A β-strand at the edge of a sheet offers backbone hydrogen bonds to any chain that can lie beside it. The chemical problem is to pair with that backbone while also suiting the hydrophobic and charged side chains around it. This site, on a gammaproteobacterial flagellar basal body-associated FliL family protein, has such a strand with helices alongside. Our binder is a nanobody.

Target sequence: YVQVRIDIMVMSQQDLSVVEHHQPLIRDAVIELLSKQTEDTLKSLSGREDLRKTLVTTLNETLLPETGKTIIADLLFTKYLYQ

Starting nanobody: QVQLVESGGGSVQAGGSLRLSCAASGNISGIKVMGWFRQAPGKEREGVAALITERGSAYYADSVKGRFTVSLDNAKNTVYLQMNSLKPEDTALYYCAAFEPTDDGGVIGDSKFNYWGQGTQVTVSA

The predicted pose of the binder on its target:
């Protein structure tokens, strides 16, 4: 099991509101991506960095139909506990 | 409580440079992102630059990429915004802001900046 909290970084208040509005969609995409990762990826520092980059890309693609643009600048793993 | 104090604003001709400073004080150990925002008259406040303190990663609005640089002096708890090749469109009130995460038990949060300075004016004349 892994416990994860992700804080999504955006550069405008408008984009922040979009992220807040689409929380269920974003949560589902995060859970789906995490379920596809190997134990080795989830445990390693390089795997965590690759996951962060992939999440940014995936979430921006997920939101693109709703927003018409790429809005997520980065994300932070503010909780990341593997057991 | 975190306090942020901006300085370094002023008037400059187009093509000039300014360096803004933001001194952070108080209980700053939980701050994960420090950033600069600006608000021009009649416009919404927009993000200009941000620095993720743990990684040292910097992010910039497209309108300032290549011209502005954000940096942090950990010894002084001061974040800087070096603004080069300034344009009249850069005229705005510039705010320093900081993000301290809260654990609300959720999986997804956002970097809603929760500490703000009073702002420092930058005016760029043609």
């Amino acid at each position: 099991y892994v416990q994860v909290r992700i804080d999504i970084m955006v550069m405008s208040q408008q984009d922040l509101s979009v992220v807040e509005h689409h929380q269920p969609l974003i949560r589902d995409a995060v859970i789906e991506l995490l379920s596809k990762q190997t134990e080795d990826t989830l445990k390693s520092l390089s795997g965590r960095e690759d996951l962060r980059k992939t999440l940014v890309t995936t979430l921006n693609e997920t939101l693109l139909p709703e927003t018409g643009k790429t809005i997520i600048a980065d994300l932070l793993f503010t909780k990341y506990l593997y057991q | 409580q975190v306090q942020l104090v901006e300085s370094g604003g002023g008037s400059v001709q187009a093509g000039g440079s300014l360096r803004l400073s933001c001194a952070a004080s108080g209980n700053i150990s939980g701050i994960k992102v420090m950033g600069w925002f600006r608000q021009a008259p009649g416009k919404e406040r927009e993000g200009v630059a941000a620095l993720i303190t743990e990684r040292g990663s910097a992010y910039y609005a497209d309108s300032v990429k290549g011209r502005f640089t954000v940096s942090l002096d950990n010894a002084k708890n001061t974040v800087y915004l070096q603004m080069n090749s300034l344009k009249p469109e850069d005229t705005a009130l510039y705010y320093c802001a900081a993000f301290e995460p809260t654990d609300d038990g959720g999986v997804i949060g956002d970097s809603k900046f929760n500490y703000w300075g009073q702002g420092t004016q930058v005016t760029v004349s043609a």

All structures and binding effects here are computed, and none is measured. Numbering is sequential along each chain, rather than by an antibody scheme.

At the start, the binder's CDR3 pairs with the backbone of target I6 and I8, while CDR2 lies against target M9, D74 and L76. Every edit is in the binder, and each mutant is built from and compared with the reference, the best design so far.

## Mutant 1: G109L

Think of G109L as neutral for predicted binding. Leucine packs against target I6, I8, Q23 and I26, while its neighbours take over glycine's strand pairing. Salt bridges to target R5 and K79 disappear, perhaps cancelling the gain.

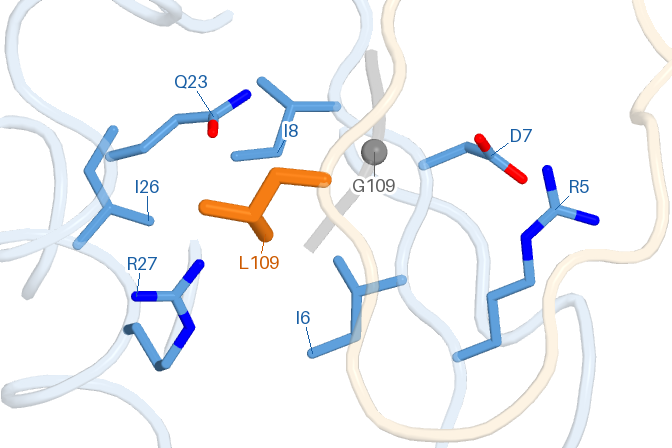
G109L near target I6, I8, Q23 and I26, with the old side chain gray, the new one orange and target residues blue. These views use one predicted model apiece and draw its polar contacts as dashes; some don't hold up in repeat predictions, and the text doesn't count them.

## Mutant 2: D110R

The D110R mutant is predicted to be neither stronger nor weaker than the reference. Aspartate sits near the like-charged target E20, but arginine forms no salt bridge there, only grazing target Q13 and L16 in a shifted pose.

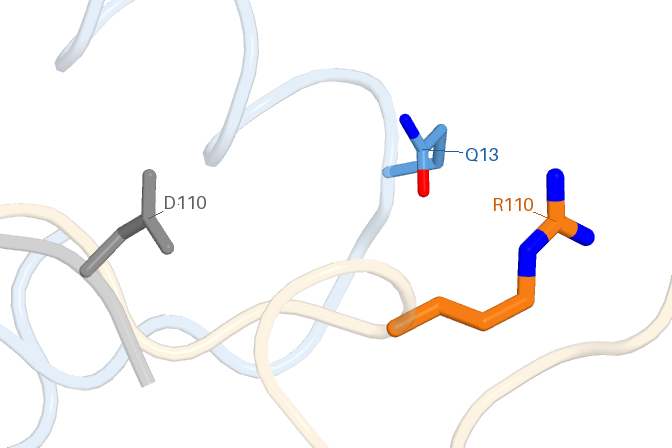
D110R near target Q13, with the old binder laid onto the new pose.

## Mutant 3: F99V, P101Q, G109P, D110L

This mutant is predicted to bind far more weakly than the reference. It has no reliable pose, so any explanation is tentative. Proline lacks the backbone NH that G109 can offer the target strand, and valine may not reach target D7 and L76 as F99 does.

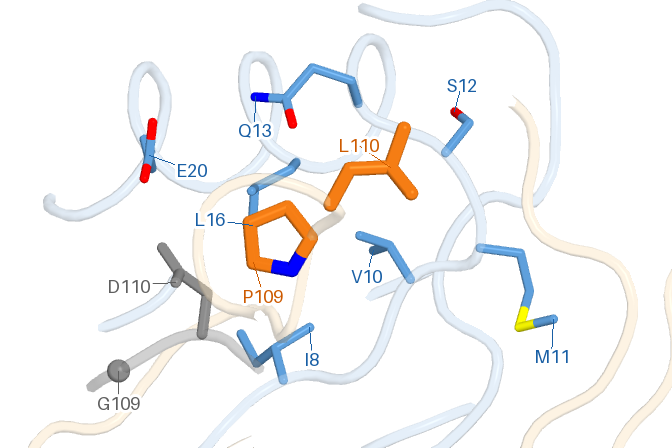
D110L and G109P laid onto the earlier pose, near target I8, L16 and E20.

## Mutant 4: T102A

Relative to the reference, T102A leaves the predicted association about the same. Threonine and alanine both merely brush target R5, so this side chain seems to contribute little.

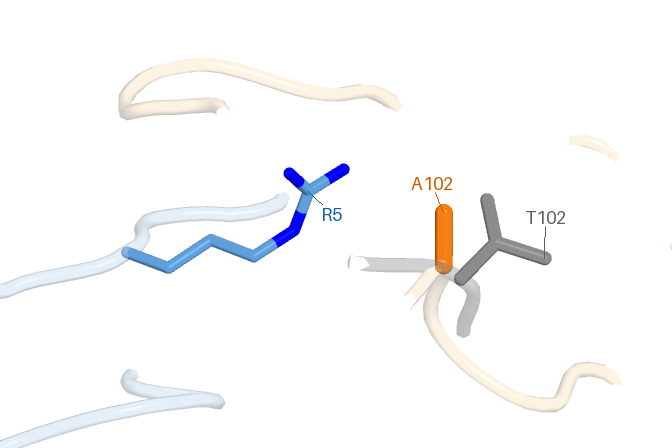
T102A beside target R5.

## Mutant 5: T102S, G106L, I108T, G109L

After these edits, the binder is expected to hold the target more loosely. Its placement is uncertain. Threonine may be a poor substitute for I108, which packs against target Q23, I26, R27 and V30, but no edit can be singled out.

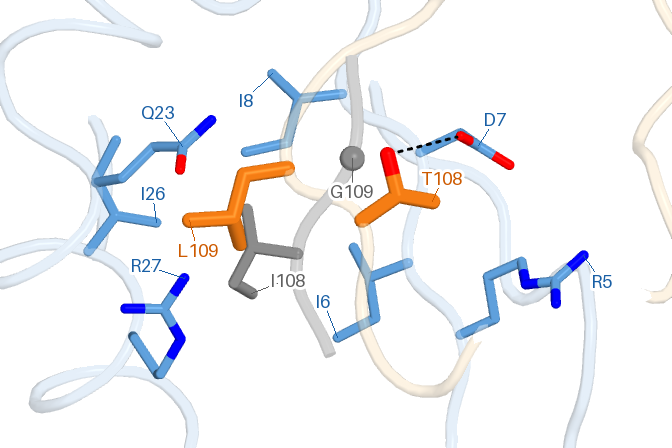
I108T and G109L near target I6, I8, I26 and R27.

## Mutant 6: Y59S

Y59S is expected to leave the complex about as stable. Tyrosine packs on target M9, A73 and D74 and hydrogen-bonds to D74, whereas serine hardly reaches them. Those contacts appear dispensable.

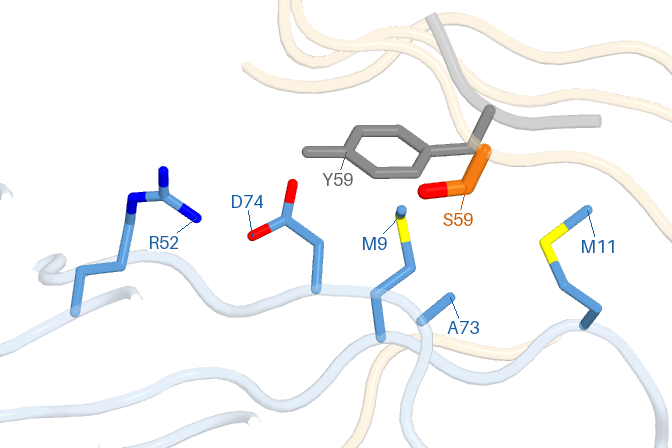
Y59S near target M9, A73 and D74.

## Mutant 7: V107L, I108V, G109V

Think of this trio as a large downgrade to predicted binding. It rewrites the segment that pairs with target I6 and I8 and leans on the helix, but without a dependable pose the cause stays unknown.

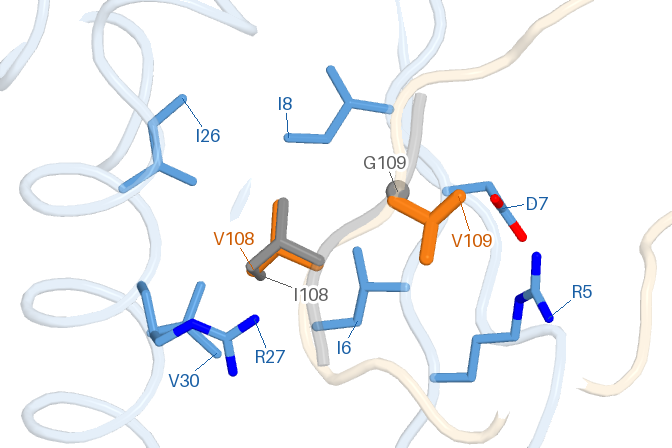
I108V and G109V near target I6, I8, I26 and V30.

## Mutant 8: F113W

The F113W mutant is predicted to be the stronger binder, and becomes the reference. Phenylalanine makes no lasting target contact. Tryptophan packs on target M9 and M11 and hydrogen-bonds to the backbone of target V10. Its larger ring and NH donor plausibly suit flexible methionines beside an available carbonyl. Binder F37 also meets target M11, while I52 and Y59 let go of target D74.

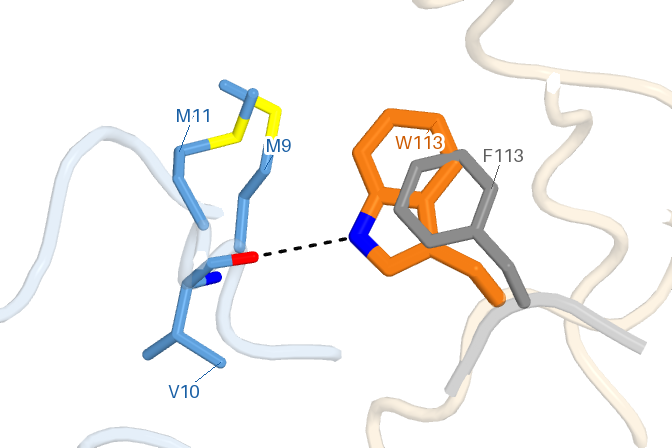
F113W beside target M9, V10 and M11.

## Mutant 9: D103R, G109V, D110L

Against the new reference, this mutant is predicted to bind more weakly. V109 keeps its pairing with target I6, and L110 packs on target L16, V19 and E20. However, R103 brings positive charge near target R5, and binder D104 loses its salt bridge to that arginine, which may outweigh the packing.

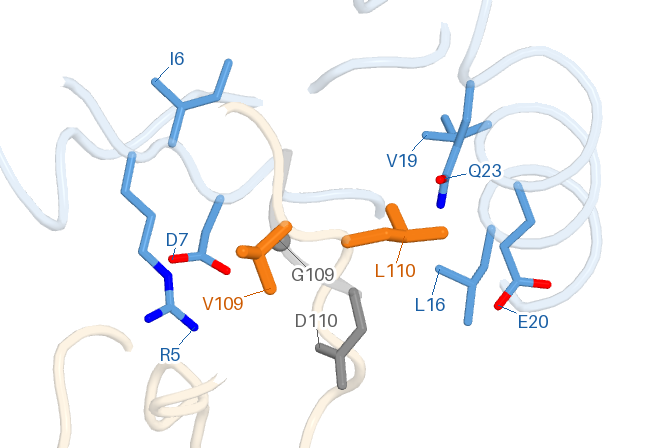
D110L and G109V near target R5, I6, L16, V19 and E20.

## Mutant 10: G106S

G106S does not appreciably alter the predicted association. Like glycine, serine only skims target R5, and its hydroxyl finds no partner on the target.

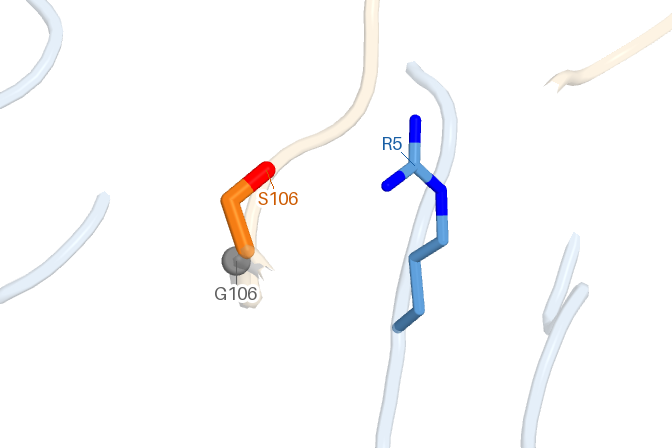
G106S beside target R5.

## Mutant 11: A50R

After A50R, the modelled binder holds on more loosely. Alanine scarcely meets target M9 and M11, while arginine packs on both and hydrogen-bonds to the target V10 backbone. But the pose shifts, and binder F37 and G47 lose their hold on target M11. Arginine probably crowds a patch that W113 already serves.

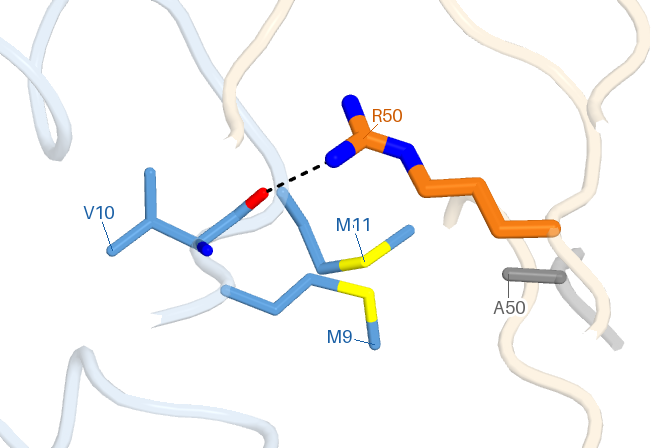
A50R beside target M9, V10 and M11.

## Mutant 12: V107L

V107L is expected to strengthen the complex, and is carried forward. The backbone pairing with target I6 remains, and the longer side chain now reaches target V4, V30 and I31. Burying it in this hydrophobic patch is the likely benefit. The same edit was in mutant 7, so a poor combination can conceal a useful member.

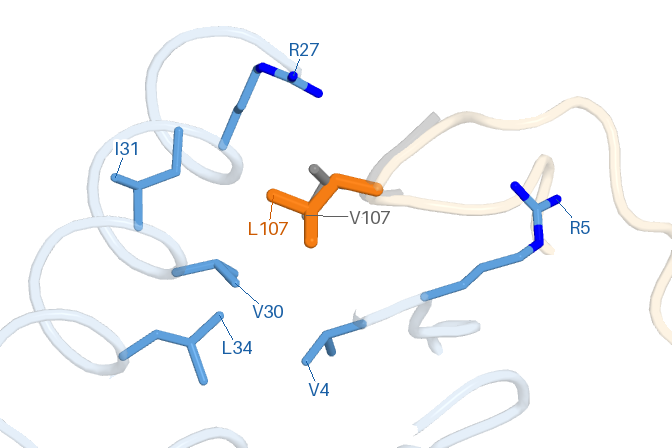
V107L among target V4, V30 and I31.

## Mutant 13: Y59W, D104Y, D110F, K112Y

Think of this set as an upgrade to predicted binding, and the next reference. F110 replaces a charge close to target D7 with a ring against target I8, V19, Q23 and I26. Where lysine packed only on target L16, Y112 also covers target V10, S12 and Q13, hydrogen-bonding to the Q13 backbone.

W59 keeps target M11 and A73 but loses M9, and Y104 gives up the salt bridge to target R5. The added aromatic packing is a plausible explanation, though no edit is tested alone.

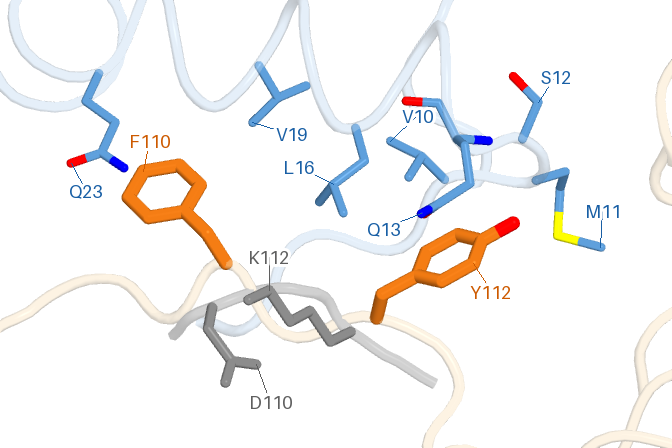
D110F and K112Y near target V10, Q13, L16, V19 and Q23.

## Mutant 14: P101K

The P101K mutant is predicted to be the weaker binder. Proline rests on target D7 and T78, whereas lysine only grazes D7 and forms no salt bridge. Proline's compact packing, and perhaps its stiffening of the loop, seem worth more than an opposite charge.

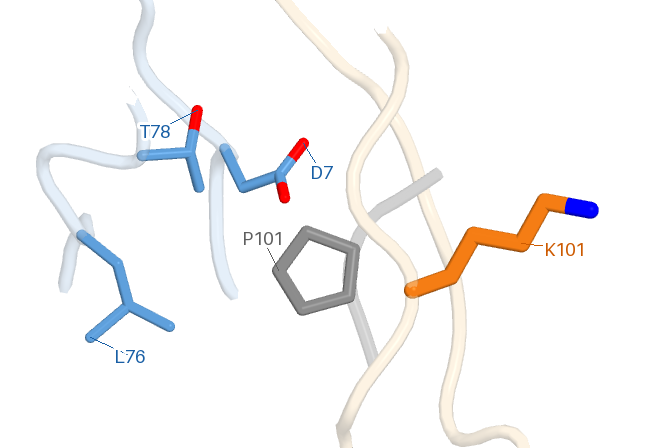
P101K near target D7, L76 and T78.

## Mutant 15: I108M, F110L, S111R, Y112Q

This mutant is predicted to bind less tightly than the reference. M108 loses target R27 and V30 while gaining I6 and Q23, and L110 no longer reaches target I8 or I26. R111 finds no stable partner. Q112 hydrogen-bonds to the backbone of target I8 and V10 but leaves Q13 and L16. Losing the aromatic rings may be the main cost.

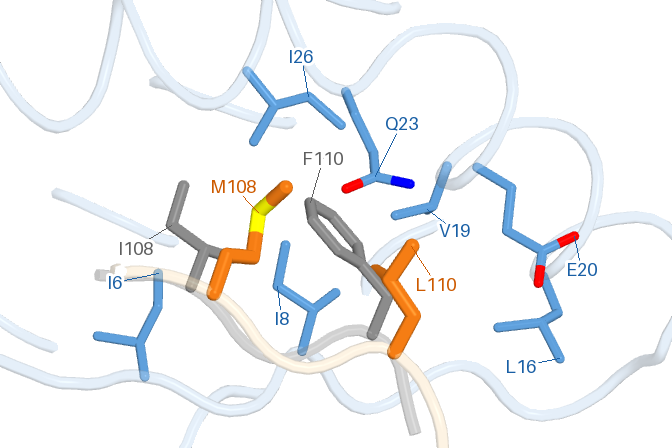
F110L and I108M near target I6, I8, V19, Q23 and I26.

## Mutant 16: I108V, G109V, S111T

Relative to the reference, these edits strengthen the predicted association, and are kept. V108 retains target I8 and V30 but releases I26 and R27. V109 preserves glycine's strand pairing and adds packing on target D7. T111 hydrogen-bonds to D7, which serine hardly touched.

Valine and threonine are β-branched and favor extended backbones, so together they may steady the paired strand. All of mutant 7's edits are now present, which suggests that their effect depends on the surrounding sequence.

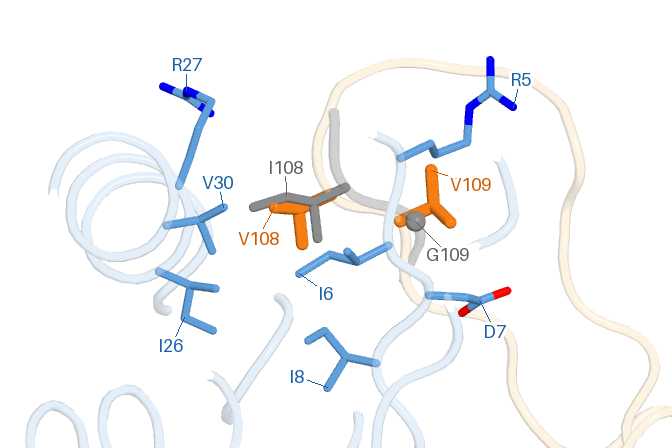
I108V and G109V near target I6, D7, I8 and V30.

## What this target wants

Mutant 16 is the best design overall, with a confidently modelled interface and far stronger predicted binding than the start. It carries Y59W, D104Y, V107L, I108V, G109V, D110F, S111T, K112Y and F113W.

Final nanobody: QVQLVESGGGSVQAGGSLRLSCAASGNISGIKVMGWFRQAPGKEREGVAALITERGSAWYADSVKGRFTVSLDNAKNTVYLQMNSLKPEDTALYYCAAFEPTDYGGLVVFTYWNYWGQGTQVTVSA

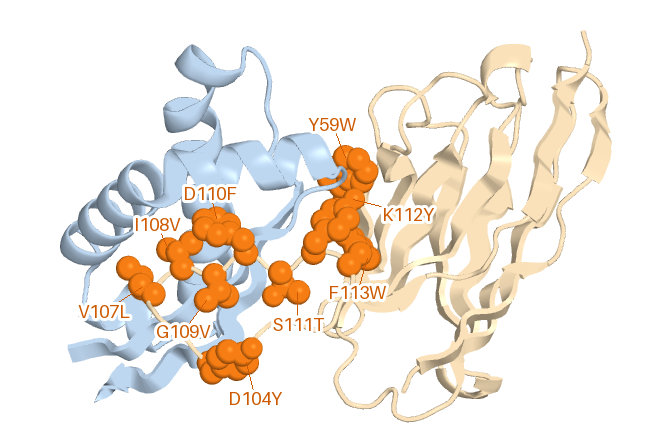
The final complex, with the target pale blue, the binder pale orange and side chains that differ from the start as orange spheres.

The predictions favor a CDR3 that pairs with target I6 and I8 through binder positions 107 and 109, with hydrophobic side chains alongside. The clearest preferences, each tested alone, are leucine at 107 for target V4, V30 and I31, tryptophan at 113 for target M9, V10 and M11, and proline at 101 against target D7 and T78.

Supported only in combination are aromatics at 110 and 112, facing the target helix and adjoining loop, and β-branched residues at 108, 109 and 111, the last with a hydroxyl for target D7. Binder positions 59, 102 and 106 tolerate the small side chains tried.

The predictions disfavor arginine at 50, lysine at 101 and, less certainly, proline in the pairing strand or smaller replacements for the aromatics at 110 and 112. No mutant that adds positive charge improves predicted binding, even near the target's acidic residues.